Side-chain replacements in a nanobody against a rhodanese-related sulfurtransferase

The target is a rhodanese-related sulfurtransferase with the sequence: MPQQIKKGYKALLAEADAVVPTLGIEEVRKLQGQDEVVFVDLRDPREIEREGKMPGAFHCPRGMLEFWIDPESPYHKPVFAQDKRFVFFCAGGWRSALAARTAIEMGLSPVAHLKGGFGAWKKAGAPTEMPQPRSEAQPKTGS

The starting nanobody has the sequence: EVQLVESGGGVVQPGGSLRLSCVASRIIFSLLVMAWYRQTPGNQRDWLATINQGGRTAYADSVKGRFTVSRDNAKNTVYLQMNSLRPEDTALYYCRDMWYGYWGQGTLVTVSS

Predicted starting complex, target first:
């Protein structure tokens, strides 16, 4: 018997949208370079290798986020313990909306996310970097 | 300096209504996600309701159906309409800006006979 999904992704996104501060590209461009702001790239490493990255952003794959935020986790990253404002982004804004909702529930504050994600960043002509070619990077073993 | 100022608190009988206001100054209000919280003595502040830049709202289960959050961007004001008030709604009520993290000083609501 197939599982019945009782709350779909659109409902989850609507719930996140109601509580997560959402910044447009114009607002985010004004924040770039400010010491008190950390941009968090939630995309998969292969997306970054393929599409490039936002200079200076801290890379935190969506699947590790909760464990990197929580100081009781052995995977904790000190950046999340700093007195900073966090702007999450992904490729298009869905993952970052849900991730920001989770981070706020955990007590990380303040957190916002970029509407339209890295796609909007690129479309606006904002600065990007390309990482080293994939052939130079060694295949990742499970870690 | 950024200020959030709550008003509209007071004493009301059970079943009554109050409307709280929170006026923001020295900040671009139309860009803010605004929230209401309340606090009873000895407890943490409890989230009640949030309204985003576009007017989309979310509510805690304890107040859903009784409380309504709204905003007037021309007046830099967020409101909390509280209906069907109960004695357990007695608390100090705060507004909060969810991006910059500013809090108001609070307005007291007392629900008693």
């Amino acid at each position: 018997m197939p599982q019945q999904i009782k709350k779909g992704y659109k409902a989850l996104l609507a719930e996140a949208d109601a509580v997560v501060p959402t910044l447009g590209i114009e607002e985010v461009r004004k924040l770039q370079g400010q010491d008190e702001v950390v941009f968090v790239d939630l995309r998969d490493p292969r997306e970054i290798e393929r599409e490039g990255k936002m200079p200076g952003a801290f890379h935190c794959p969506r699947g590790m986020l909760e464990f990197w935020i929580d100081p009781e986790s052995p995977y904790h990253k000190p950046v999340f313990a700093q007195d900073k404002r966090f702007v999450f982004f992904c490729a298009g804004g869905w993952r970052s909306a849900l991730a920001a909702r989770t981070a706020i529930e955990m007590g990380l504050s303040p957190v916002a996310h970029l509407k339209g994600g890295f796609g909007a960043w690129k479309k606006a002509g904002a600065p990007t970097e390309m990482p080293q070619p994939r052939s130079e990077a060694q295949p990742k073993t499970g870690s | 300096e950024v200020q959030l100022v709550e008003s509209g608190g007071g004493v009301v009988q059970p079943g009554g209504s109050l409307r709280l206001s929170c006026v923001a100054s020295r900040i671009i209000f139309s860009l803010l996600v605004m929230a209401w919280y309340r606090q009873t003595p000895g407890n943490q502040r409890d989230w009640l309701a949030t309204i985003n830049q576009g007017g989309r709202t979310a509510y805690a289960d304890s107040v859903k159906g009784r409380f309504t959050v709204s905003r007037d961007n021309a007046k830099n004001t967020v409101y909390l309409q509280m209906n069907s008030l109960r004695p357990e709604d007695t608390a100090l009520y705060y507004c909060r800006d969810m991006w910059y993290g500013y809090w108001g000083q609070g307005t007291l609501v007392t629900v008693s006979s």

All structures and binding effects described here come from computation rather than experiment.

1. Y100E, in the binder's CDR3, comes out far ahead in the prediction and becomes the working design. The tyrosine rests against R85 on a target strand, whereas glutamate forms a salt bridge with it. Binder L32, V33 and T50 also gain contacts with target P21, V19 and A18, respectively. The benefit could come from the charge pairing or from a closer fit once the bulky ring is gone.

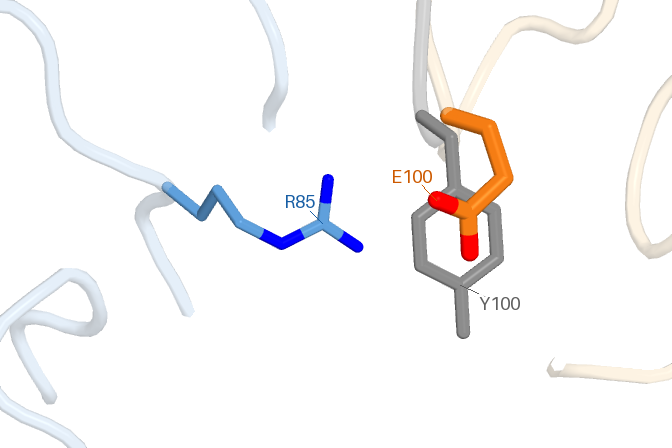
Y100E beside target R85, with the old side chain in gray, the new one in orange and the target in blue. Throughout, dashed lines are the polar contacts of just the one model drawn; some don't hold up in repeat predictions, and the text doesn't count them.

2. R96S is expected to hurt greatly and is dropped. This CDR3 arginine hydrogen bonds to S109 in a target loop, while the short serine finds no lasting partner. Binder L32 and V33 also lose their new contacts, suggesting that so small a residue here unsettles the wider interface.

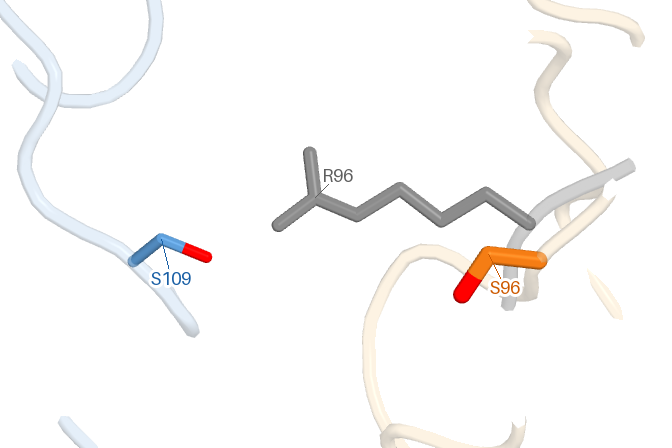
R96S shown with target S109.

3. F29Y, in CDR1, leaves the prediction about level and is not adopted. Phenylalanine lies against E27 on a target helix, but tyrosine makes no persistent contact. That packing apparently contributes little in this setting.

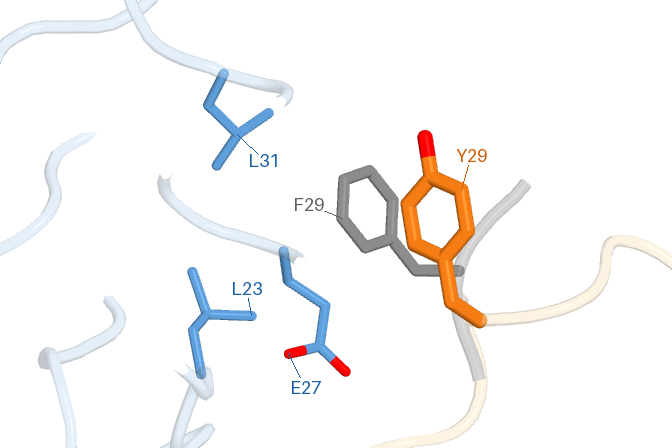
F29Y with target L23, E27 and L31.

4. L32M+R96K falls far behind in the prediction, and neither replacement is kept. Methionine in CDR1 covers target P21 and L23 as leucine does, and lysine preserves the hydrogen bond to target S109. These contacts do not explain the loss, which cannot be assigned to either change alone.

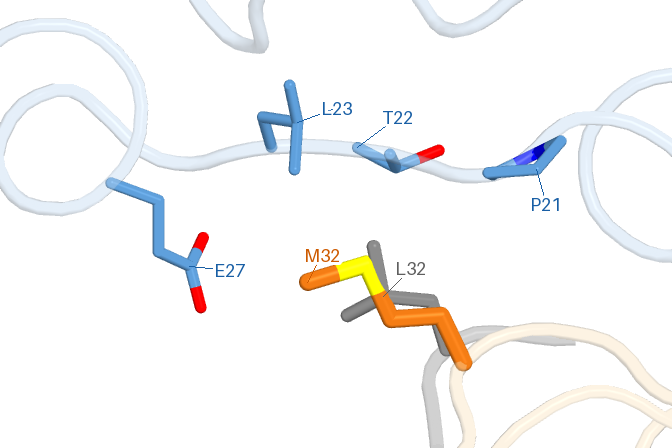
L32M with target P21, T22, L23 and E27.

5. R96L+G101S is expected to help, and both replacements enter the working design. Leucine gives up the hydrogen bond to target S109 without finding another steady contact, so that bond is evidently dispensable here. Serine brushes target S109 and P110, where glycine has no regular partner. Leucine may support CDR3 better than a small residue would, or serine may restrain the loop, but their contributions are not separated.

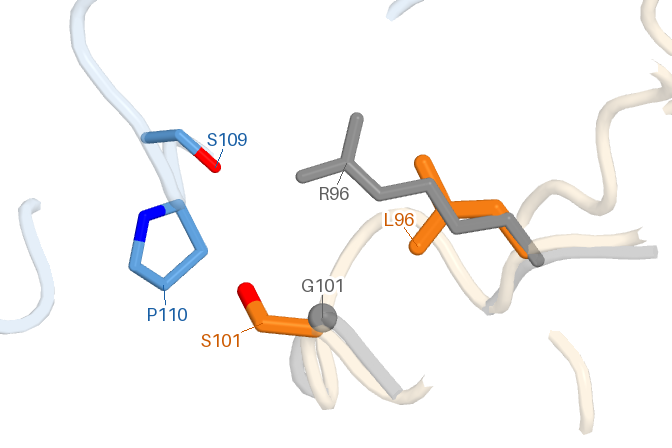
R96L+G101S near target S109 and P110.

6. I51L, in CDR2, comes out behind in the prediction, so isoleucine stays. Both side chains only graze target A18, leaving no clear explanation at the interface. The branching of isoleucine may simply suit the nanobody's own structure.

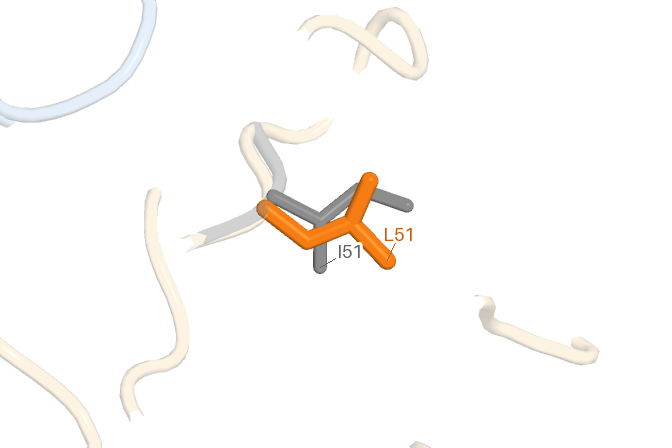
I51L, with no target residue near enough to be drawn.

7. A58W is expected to hurt severely and is discarded. The CDR2 alanine lightly touches A18 and V19 on a target helix, whereas the tryptophan candidate cannot be placed reliably on the target. There is probably too little room for a large ring beside this helix.

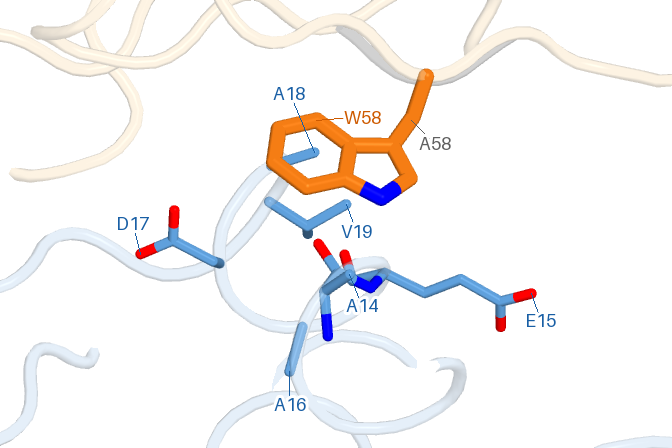
A58W laid onto the earlier design's pose, beside target residues A14 through V19.

8. E100S makes essentially no difference to the prediction, and glutamate is retained. Serine trades the salt bridge with target R85 for a glancing contact. This suggests that the earlier gain from Y100E owes more to removing tyrosine than to pairing charges.

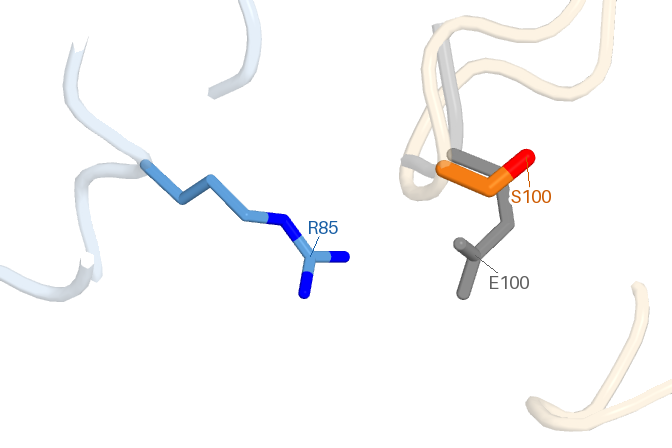
E100S next to target R85.

9. With N52G, the candidate lands far behind in the prediction and is set aside. The CDR2 asparagine hydrogen bonds to both the backbone and the side chain of target D17, while glycine instead makes a backbone-to-backbone bond with target A18. Binder V33 and Q53 gain contacts with target V20 and T22, respectively, but binder L32 leaves target P21 and binder T50 loses its bond to target A18. Asparagine seems to fix an alignment that the new contacts cannot make up for.

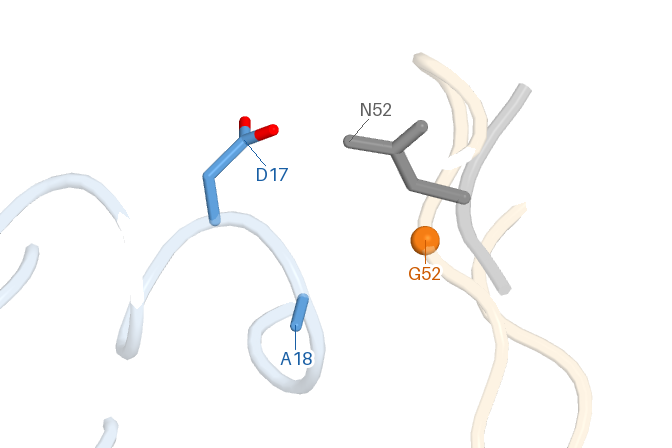
N52G with target D17 and A18.

10. A large setback is predicted for E100R, which is not carried forward. Arginine forms a salt bridge with target E27 in place of glutamate's bridge with target R85. Binder N52 gains packing against target A18, but binder L32, V33 and T50 lose the contacts acquired with Y100E. A long, positive side chain near target R85 plausibly shifts the binder out of its closer fit.

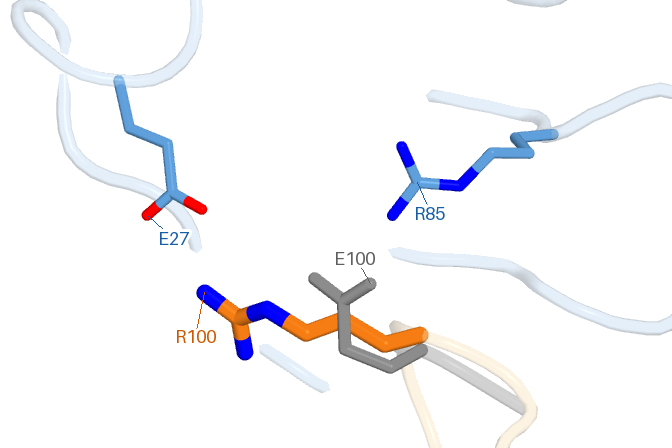
E100R with target E27 and R85.

11. F29Y, tried again, now comes out ahead in the prediction and joins the working design. Here phenylalanine contacts target E27 and L31, while tyrosine lies against target L31 and R85 and hydrogen bonds to target E36, a natural partner for its hydroxyl. Binder M98 reaches target I104 and binder S101 engages target S109 and P110, although binder E100 loses its salt bridge. Only R96L+G101S distinguishes this candidate from the third, so the value of tyrosine appears to depend on CDR3.

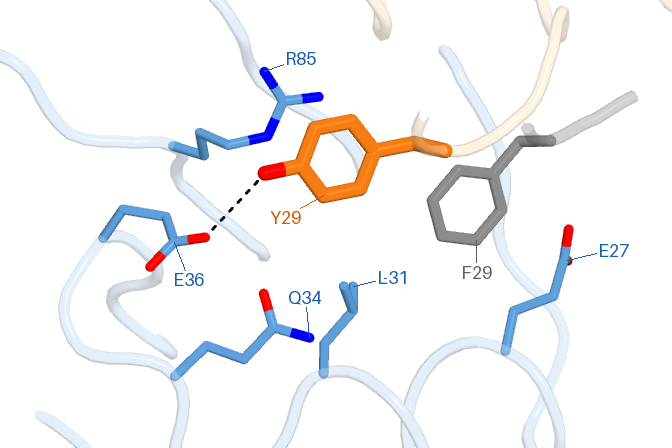
F29Y among target E27, L31, Q34, E36 and R85.

12. Y29F+W99Y is expected to hurt greatly and is rejected. In the working design, binder W99 nestles among target P21, L23, V87, P110, V111 and A112, and meets target R85 through both packing and a backbone hydrogen bond. The candidate has no dependable binding arrangement. A smaller ring may underfill this largely hydrophobic pocket, though Y29F also removes the hydroxyl suited to target E36.

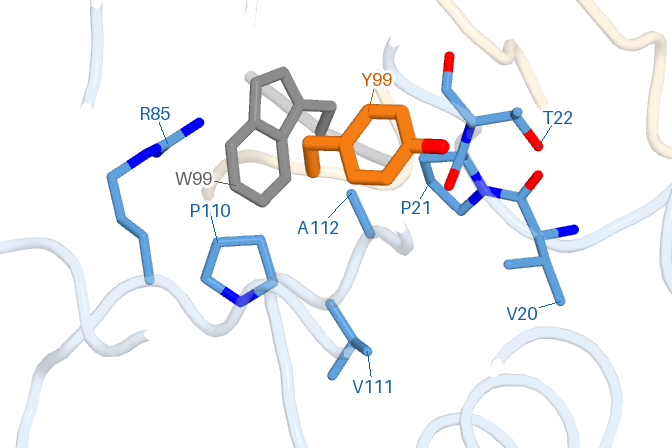
W99Y superimposed on the earlier design's pose, with target residues including P21, R85, P110 and A112.

13. N52R+W99I also trails far behind in the prediction, leaving the working design unchanged. Its position on the target is uncertain, so new contacts cannot be read. Arginine is probably too long to reproduce asparagine's bonds to target D17, and isoleucine lacks tryptophan's broad surface. Either or both could be responsible.

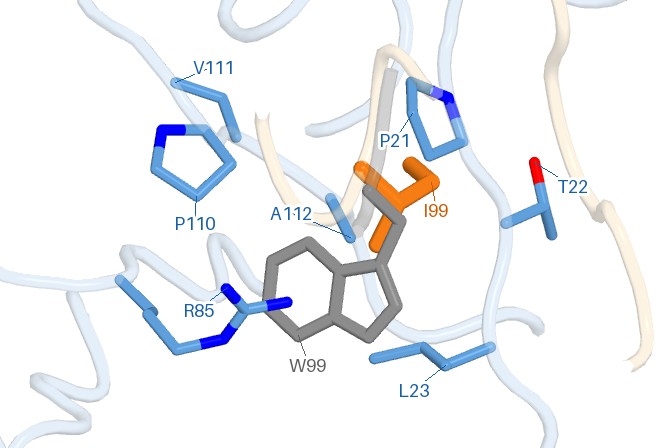
W99I overlaid on the earlier design's pose, with target residues including P21, L23, R85 and P110.

14. Y29R+N52W is predicted to do substantial harm and is discarded. Again, no credible complex emerges. The pair removes the side chains that hydrogen bond to target E36 and D17, and tryptophan may crowd the target helix, but the individual effects are unknown.

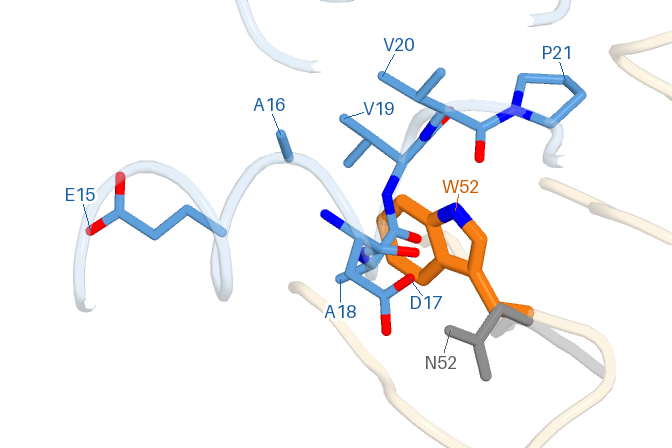
N52W laid onto the earlier design's pose, along target residues E15 through P21.

15. S101T comes out about even in the prediction, so serine remains. Threonine keeps the packing against target P110 but not the hydrogen bond to target S109, and binder T50 loses contact with target V19. A small polar residue seems adequate here even without that bond.

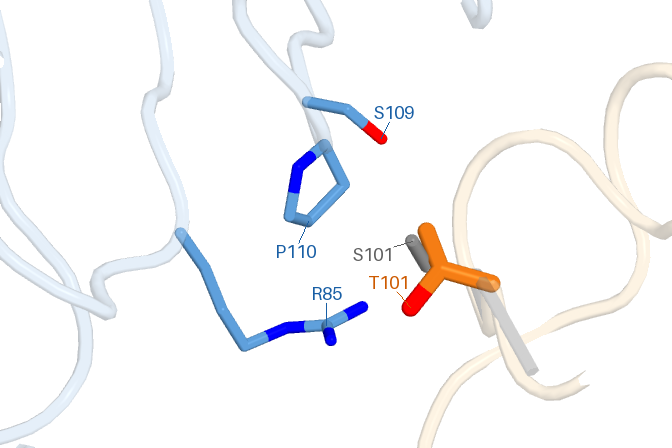
S101T with target R85, S109 and P110.

16. S101L is expected to hurt and is not kept. Leucine still meets target P110, but its side chain cannot hydrogen bond to target S109. Binder E100 regains its salt bridge, while binder Y29 loses its contacts with target L31, E36 and R85. Since threonine sheds the same hydrogen bond at no evident cost, leucine's bulk and the disturbance of CDR1 are the likelier causes.

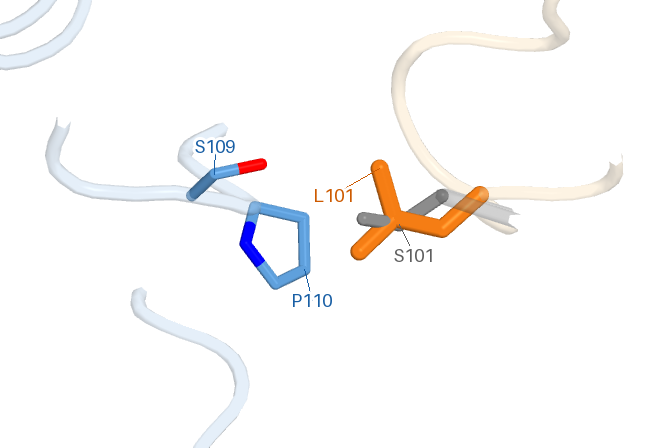
S101L beside target S109 and P110.

17. W99F comes out far behind in the prediction, and tryptophan stays. With phenylalanine replacing the ring that spans the pocket between target P21 and P110, the binder has no reliable placement. This single replacement isolates position 99 and suggests that aromatic character is not enough without tryptophan's size and shape.

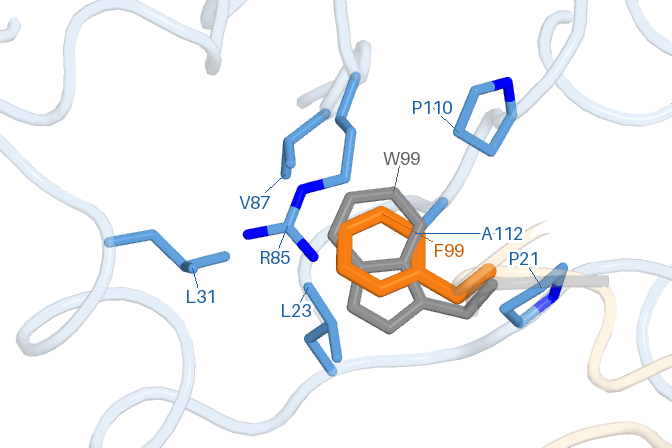
W99F superimposed on the earlier design's pose, with target residues including P21, L23, V87 and P110.

The best design overall is candidate 11, which carries F29Y+R96L+Y100E+G101S. It comes out far ahead of the starting nanobody in the prediction, and its interface is modelled with confidence.

Its sequence is: EVQLVESGGGVVQPGGSLRLSCVASRIIYSLLVMAWYRQTPGNQRDWLATINQGGRTAYADSVKGRFTVSRDNAKNTVYLQMNSLRPEDTALYYCLDMWESYWGQGTLVTVSS

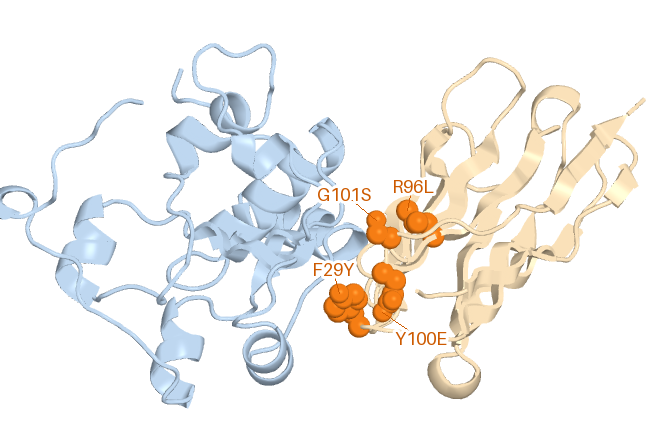
The whole final complex, with the target in pale blue, the binder in pale orange and the side chains that differ from the start as orange spheres.

Against this target, the predictions favor a binder anchored by W99 in the hydrophobic pocket and by N52 hydrogen bonding to target D17. Around these anchors, nonpolar binder residues L32, V33 and M98 cover target P21, binder T50 bonds to the backbone of target A18, and binder R56 pairs with target D17. Tyrosine at binder position 29 is favored once L96 and S101 are present, when it reaches target E36. Binder position 100 accepts glutamate or serine, and position 101 serine or threonine.

The predictions argue against shrinking binder W99, and against glycine at binder position 52, tryptophan at 58, serine at 96, tyrosine or arginine at 100, and leucine at 51 or 101. They tend to favor side chains that preserve the fit of neighboring loops over those that add a salt bridge at its expense.